# Mutating a minibinder against an NTF2 family protein

The target is a nuclear transport factor 2 (NTF2) family protein from Microbacteriaceae. Its binding site spans a helical stretch, several strands and the adjoining loops.

Target sequence: MPSISAALRDLLGATDLTVEDALTRHVADDYRQSTDGTWIDRAAFAAQLTQLRGFVEHIDIEVKGELTQGASYAERHVITVTGRDGSTGSQEVYLFGEIAADGRFAWLEELTRALPTA

Starting binder sequence: LEAEISEAEEPLGAYRFMKRFYFTLFLSIGKENATKEQRDFYEEAKAMIVYLEKKIKRLKEELRRAQQ

The predicted pose of the binder on its target:
Amino acid sequence: MPSISAALRDLLGATDLTVEDALTRHVADDYRQSTDGTWIDRAAFAAQLTQLRGFVEHIDIEVKGELTQGASYAERHVITVTGRDGSTGSQEVYLFGEIAADGRFAWLEELTRALPTA
Amino acid sequence: LEAEISEAEEPLGAYRFMKRFYFTLFLSIGKENATKEQRDFYEEAKAMIVYLEKKIKRLKEELRRAQQ
């Protein structure tokens, strides 16, 4: 079953996968994503991930809920990022999207809320 | 022009992420307790977003005029 939390672990957590290999595994060739109302295409997302891999040391994702119905996908999670400078930050993410016929994500829309660090 | 716009848009997502990451950290720990390195990363992200957004706006105006 496709999962955005699994995709994120491959995209930002995996050391052996290139960004392109992780994207090919998880998202469609014409993938588009919105974060808080700003849409980017697959190429822009790949460039963003490449830059973020230089910043992120590791991620931790706690899935709070996940639903799939037909092609529709929804997930709520908390992701905690540890930067290479030792800083940590968390955000809560609500996302909705569509799974393409081949099982890869066709598009996602996400809303994010930054959380205080404990 | 279209390639230049795309190149400018590519880094925006990462800088927006970094700006928010450090802003939220500062709310949690207090900006006075942040390291200089943390504050510098935040200020760099802010500056880069402003620069890139202005550049994209200018390039999009040039493209629109070139298509008339």
């Amino acid at each position: 079953m496709p999962s955005i939390s699994a995709a994120l672990r491959d995209l930002l957590g995996a050391t052996d996968l290139t960004v392109e290999d992780a994207l090919t595994r998880h998202v469609a060739d014409d993938y588009r994503q919105s974060t808080d109302g700003t849409w980017i295409d697959r190429a822009a997302f790949a460039a963003q991930l490449t830059q973020l891999r230089g910043f992120v040391e590791h991620i931790d994702i706690e899935v709070k809920g996940e639903l799939t119905q037909g092609a529709s996908y929804a997930e709520r999670h908390v992701i905690t990022v540890t930067g290479r400078d030792g800083s940590t930050g968390s955000q809560e993410v609500y996302l909705f999207g569509e799974i393409a016929a081949d099982g890869r994500f066709a598009w996602l829309e996400e809303l994010t809320r930054a959380l205080p660090t404990a | 022009l279209e390639a230049e716009i795309s190149e400018a848009e590519e880094p925006l997502g990462a800088y927006r992420f970094m700006k928010r990451f450090y802003f939220t950290l500062f709310l949690s720990i207090g900006k006075e307790n942040a390291t200089k390195e943390q504050r510098d990363f935040y200020e760099e992200a802010k500056a880069m977003i402003v620069y890139l957004e202005k550049k994209i706006k200018r390039l999009k105006e040039e493209l629109r005029r070139a298509q008339q």

The 68-residue binder meets this site mainly through helix 1, with some help from helix 2. All structures and binding outcomes here come from evaluating computer-built complexes, and none is measured.

## Trial 1: Phe41→Asn

On binder helix 2, Phe41 only grazes target Asp85. What happens with asparagine there?

Predicted affinity rises sharply over the start, making this the running best. Asn41 hydrogen-bonds to Asp85, and binder Glu37 also comes to rest against that aspartate. An amide probably suits the carboxylate better than a nonpolar ring does.

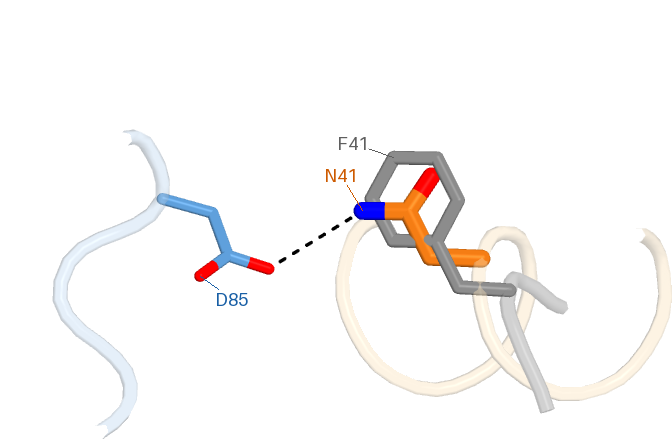
Phe41→Asn beside target Asp85, with the old side chain gray, the new one orange and target residues blue. In every panel, a dashed line is a polar contact in that particular model; a bond that most other predictions lack is treated as absent in the text.

## Trial 2: Thr24→Ala

Thr24, on helix 1, rests against target Ala114. How does the smaller alanine fare?

Computed binding goes up, and the mutation is kept. Ala24 touches target Gly89 as well as Ala114, and binder Arg16, Phe17 and Phe23 gain contacts, although Arg20 loses its salt bridge to target Asp36. Less bulk may let the helix settle closer to the strands.

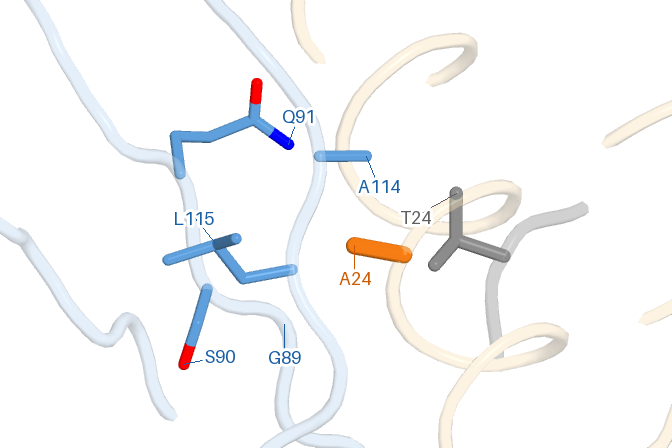
Thr24→Ala near target Gly89 and Ala114.

## Trial 3: Ser28→Met

Late in helix 1, Ser28 touches target Pro116 and hydrogen-bonds to Thr117. What does methionine do here?

It makes a far poorer predicted binder than the running best. The model cannot place this variant reliably, so contacts offer no explanation, though methionine lacks serine's hydroxyl.

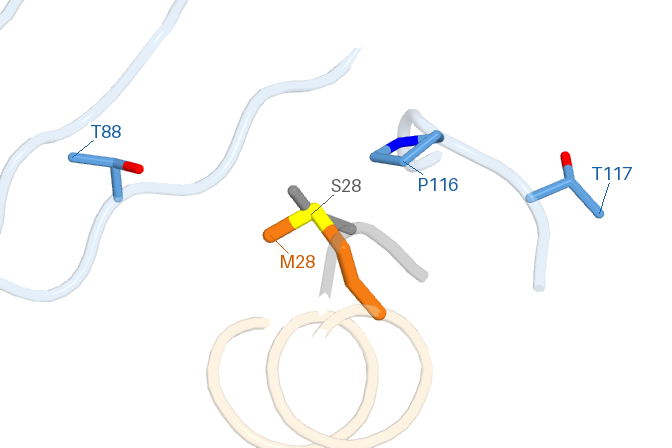
Ser28→Met near target Thr88, Pro116 and Thr117.

## Trial 4: Arg16→Asn

Arg16 reaches from helix 1 to target Thr38. What if it becomes asparagine?

Predicted affinity falls steeply, so arginine stays. Asn16 has no lasting partner, and binder Phe23 and Ala24 lose touch with target Ala114. Asparagine may be too short to span the gap.

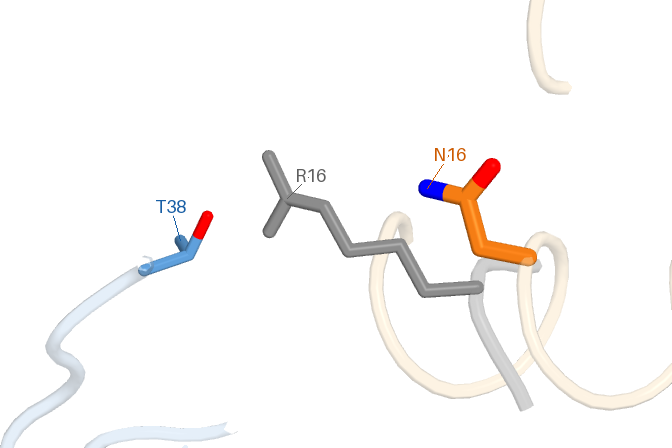
Arg16→Asn beside target Thr38.

## Trial 5: Ala24→Leu

Ala24 lies against target Gly89 and Ala114. How does the interface respond to leucine?

The mutation is predicted to destabilize the complex greatly and is dropped. Leu24 keeps Ala114 but loses Gly89, and the neighbouring contacts gained with alanine disappear. Since alanine beats both threonine and leucine, space here seems tight.

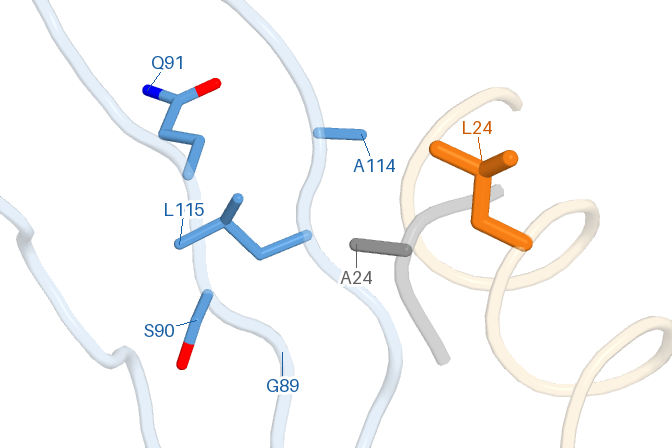
Ala24→Leu near target Gly89 and Ala114.

## Trial 6: Leu27→Ser

Leu27, on helix 1, covers target Ala114 and Leu115. What follows from a swap to serine?

By the model, this variant is much less likely to bind than the running best. Ser27 makes no stable contact, suggesting that a small polar group cannot cover this nonpolar patch.

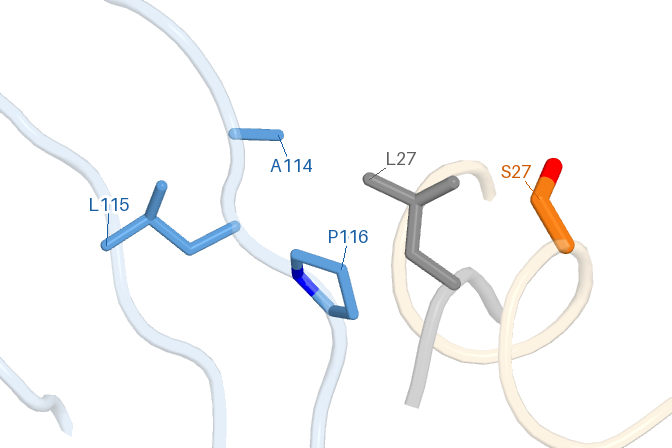
Leu27→Ser near target Ala114, Leu115 and Pro116.

## Trial 7: Arg16→His

What if histidine takes Arg16's place against target Thr38?

Computed binding goes down sharply, and arginine remains. Like asparagine, histidine fails to hold the contact, so arginine's reach, or perhaps its charge, appears to matter.

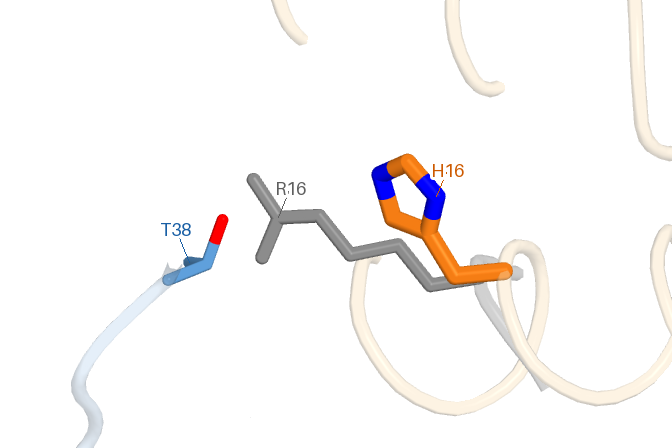
Arg16→His beside target Thr38.

## Trial 8: Pro11→Leu

Pro11, within helix 1, just brushes target Gln51. How does leucine compare?

The design is a much poorer predicted binder, leaving the running best unchanged. No dependable bound arrangement emerges, so the cause is unclear.

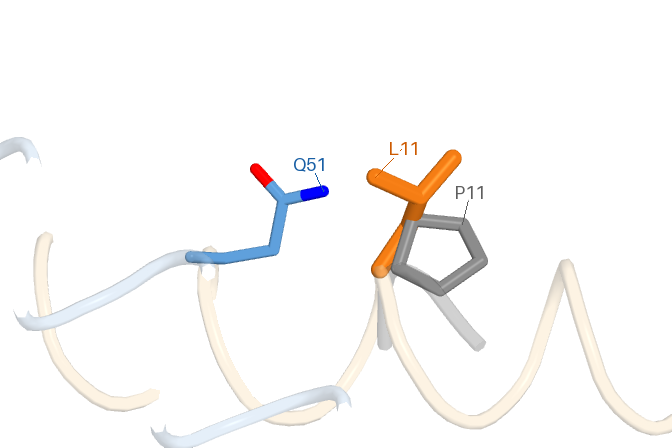
Pro11→Leu beside target Gln51.

## Trial 9: Leu27→Ala

What happens when Leu27, lying on target Ala114 and Leu115, is trimmed to alanine?

Predicted affinity falls a long way, so leucine stays. Ala27 loses both contacts, as serine does. Being nonpolar is apparently not enough without the length to reach the patch.

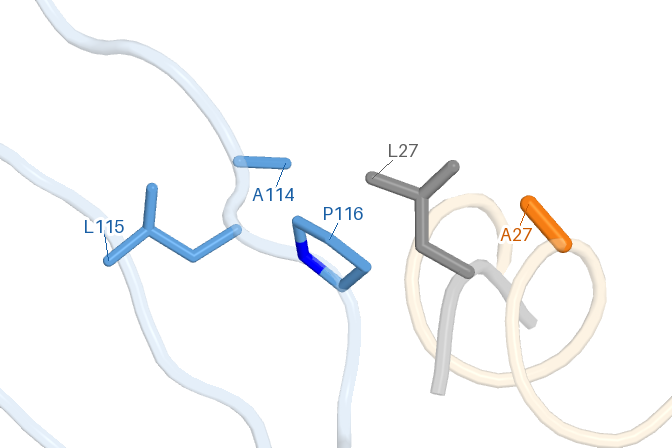
Leu27→Ala near target Ala114, Leu115 and Pro116.

## Trial 10: Glu10→Gly

Glu10, on helix 1, skims target Ala47 and Gln51. What does removing its side chain do?

This is predicted to stabilize the complex, and Gly10 joins the running best. Glycine only brushes target Ala44, Ala47 and Gln48, but binder Ser6 now hydrogen-bonds to target Asp41 and touches Ala44. The freed space may let the binder approach the target's helix more closely.

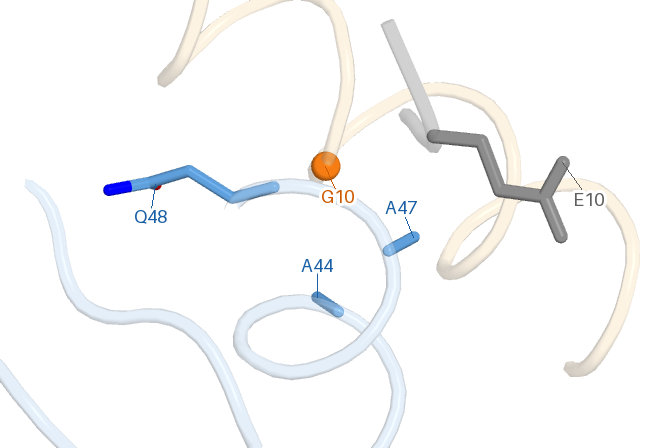
Glu10→Gly near target Ala44, Ala47 and Gln48.

## Trial 11: Phe21→His

Phe21, on helix 1, sits among target Phe55, Val81, Ser87, Thr88 and Gly89. How does histidine fare there?

Computed binding goes up, and the mutation carries forward. His21 keeps those neighbours and adds hydrogen bonds to Ser87 and the Gly89 backbone, while binder Gln38 gives up its bond to Ser87. A polar ring probably suits this partly polar pocket.

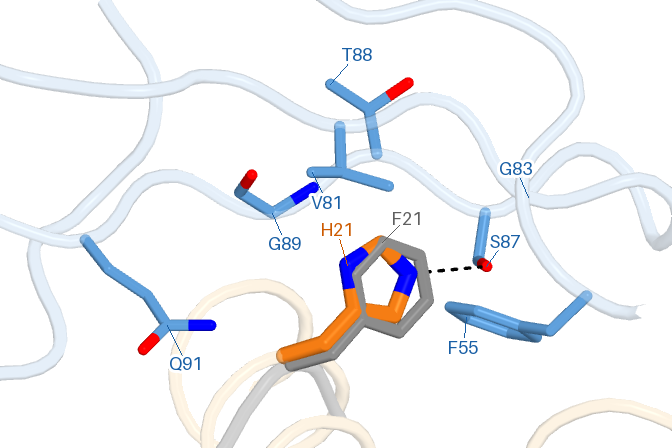
Phe21→His among target Phe55, Val81, Ser87 and Gly89.

## Trial 12: Phe17→Tyr

Phe17, on helix 1, presses against target Leu52 and Val81. Does adding a hydroxyl matter?

Predicted affinity is about the same, and phenylalanine stays. Tyr17 meets the same residues, so the ring seems to do the work.

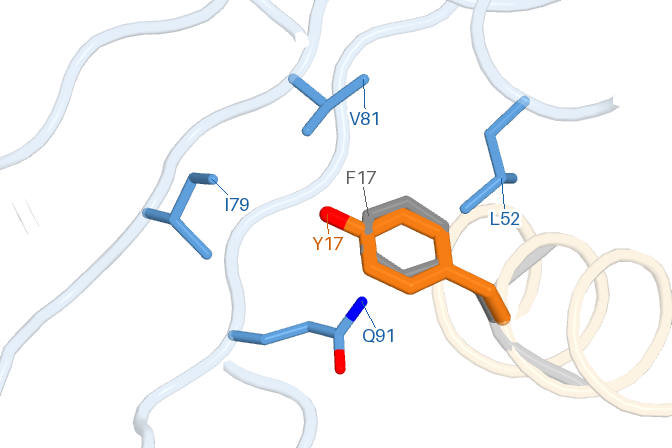
Phe17→Tyr near target Leu52, Ile79, Val81 and Gln91.

## Trial 13: Gly13→Gln/Ala14→Leu

On helix 1, Gly13 grazes target Gln48, while Ala14 nestles against target Gln48, Gln51 and Leu52. What if they become glutamine and leucine?

The pair yields a poorer predicted binder and is dropped. Gln13 hydrogen-bonds to the backbone of target Thr35 and Thr38, and Leu14 keeps alanine's partners, but binder Tyr15 loses its hold on target Gln51. Crowding by leucine is possible, though neither mutation is tested alone.

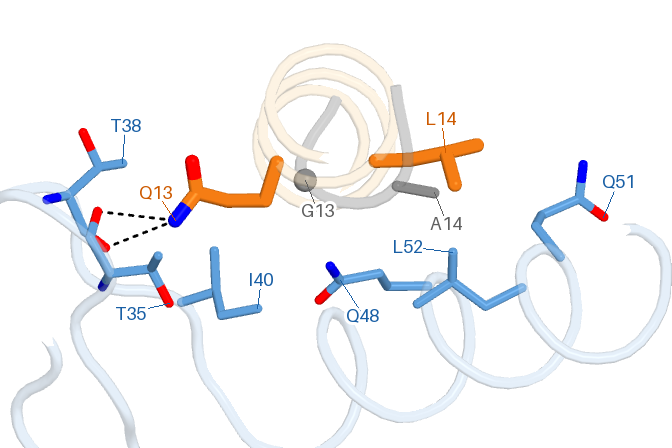
Gly13→Gln/Ala14→Leu near target Thr35, Thr38, Gln48 and Gln51.

## Trial 14: Leu27→Pro

Leu27 now rests on target Ala114 and Pro116. What does proline do in its place?

Computed binding goes down, and leucine is retained. Like serine and alanine, proline makes no lasting contact. It probably lacks the reach, and may also distort the helix.

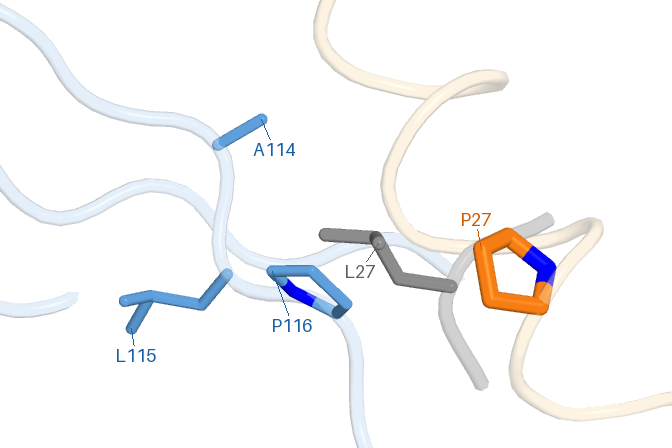
Leu27→Pro near target Ala114, Leu115 and Pro116.

## Trial 15: Glu37→Lys

Glu37, on helix 2, lies against target Asp85. What does reversing its charge do?

Predicted affinity hardly moves, so the running best stands. Lys37 only skims Asp85 and forms no salt bridge, which may be why the opposite charge adds nothing.

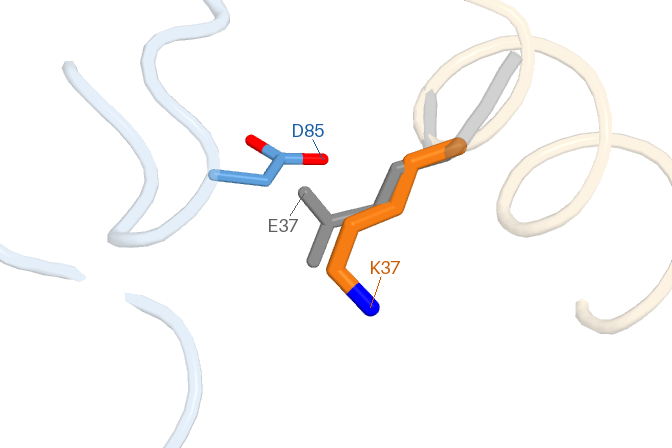
Glu37→Lys beside target Asp85.

## Trial 16: Gln38→Tyr

Gln38, on helix 2, touches target Asp85 and Ser87 and hydrogen-bonds to the Asp85 backbone. How does tyrosine compare?

By the model, binding is about as likely, and glutamine stays. Tyr38 keeps those contacts and adds a bond to the Ser87 backbone. Repulsion between binder Glu37 and target Asp85 may offset that gain.

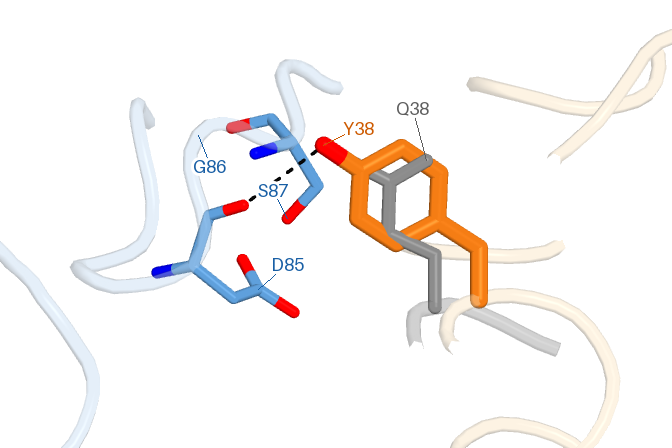
Gln38→Tyr near target Asp85, Gly86 and Ser87.

## Trial 17: Pro11→Leu/Gly13→Glu

Pro11 lightly touches target Ala47 and Gln51, and Gly13 brushes target Gln48. What happens with leucine and glutamate together?

Predicted affinity rises, and both enter the running best. Leu11 leans on target Gln51, and Glu13 lies across target Thr38, Ile40 and Gln48. Broader packing may explain the gain. Leu11 alone fares badly in an earlier background and Glu13 is not tested alone, so the credit belongs to the pair.

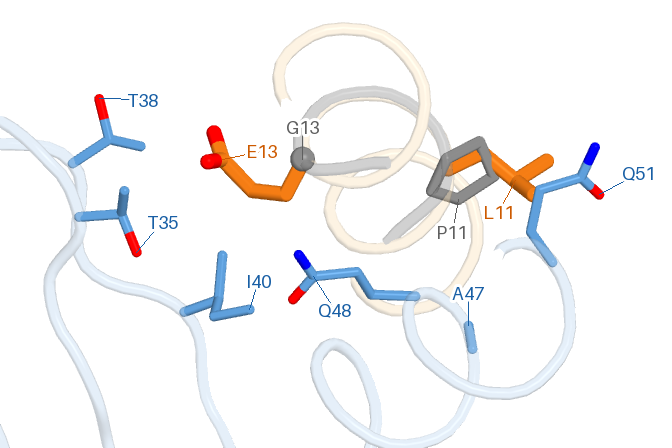
Pro11→Leu/Gly13→Glu near target Thr38, Ile40, Gln48 and Gln51.

## Trial 18: Gln38→Tyr

Gln38 still contacts target Asp85 and Ser87. What does tyrosine do in this new background?

Computed binding stays roughly level, and glutamine remains. The extra bond to the Ser87 backbone returns, again perhaps cancelled by binder Glu37 sitting near the like-charged Asp85.

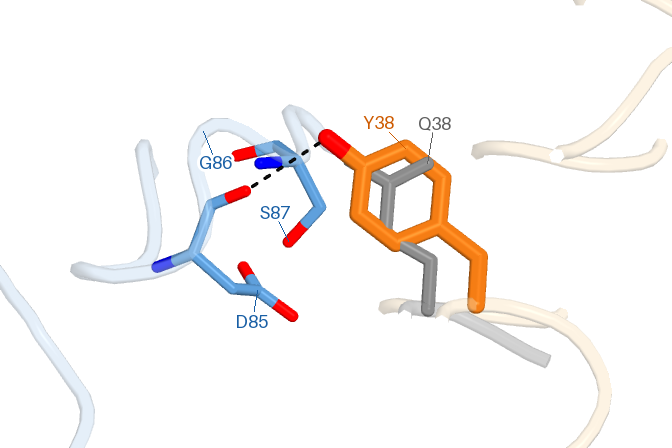
Gln38→Tyr beside target Asp85, Gly86 and Ser87.

## Trial 19: Glu13→Val

Glu13 spans target Thr38, Ile40 and Gln48. What if it becomes valine?

The variant is a comparable predicted binder, so glutamate stays. Val13 touches only Gln48, while binder Arg20 regains a salt bridge to target Asp36. These shifts may balance, and a negative charge here seems unnecessary.

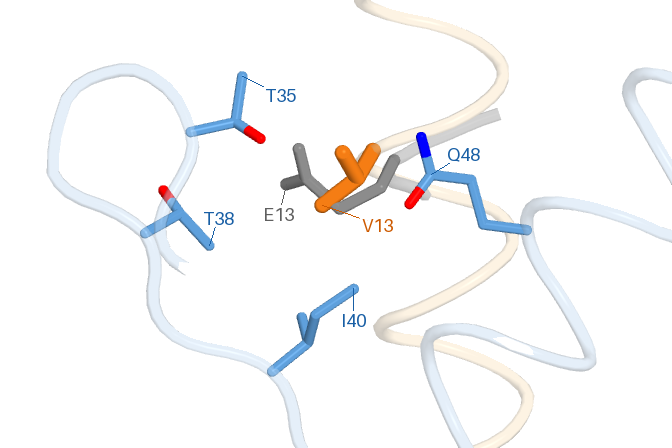
Glu13→Val near target Thr38, Ile40 and Gln48.

## Which design comes out on top?

The design from trial 17 is the overall best, a far better predicted binder than the start. It carries Glu10→Gly/Pro11→Leu/Gly13→Glu/Phe21→His/Thr24→Ala/Phe41→Asn, and its interface is modelled with confidence.

Final binder sequence: LEAEISEAEGLLEAYRFMKRHYFALFLSIGKENATKEQRDNYEEAKAMIVYLEKKIKRLKEELRRAQQ

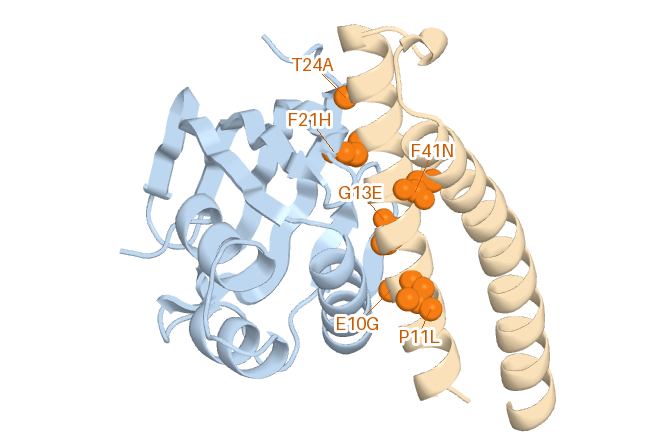
The whole final complex, with the target pale blue, the binder pale orange and side chains that differ from the start as orange spheres.

## What does this target want from a binder?

At the centre of helix 1, the predictions favor an aromatic ring at position 17 against target Leu52 and Val81, and histidine at 21, which both fills its pocket and hydrogen-bonds to target Ser87. They favor small residues where the surfaces seem to come close: glycine at 10 and alanine at 24.

Longer side chains are preferred at 16, where arginine reaches target Thr38, and at 27, where leucine covers target Ala114 and Pro116. Leucine at 11 is favored alongside glutamate or valine at 13. At the target's loops, the predictions favor hydrogen bonding, with serine at 28 for target Thr117 and asparagine at 41 for target Asp85. The swaps tried at 37 and 38 make little difference.

The predictions argue against shortening 16 or 27, enlarging 24, placing methionine at 28, introducing Leu11 on its own, or pairing Gln13 with Leu14.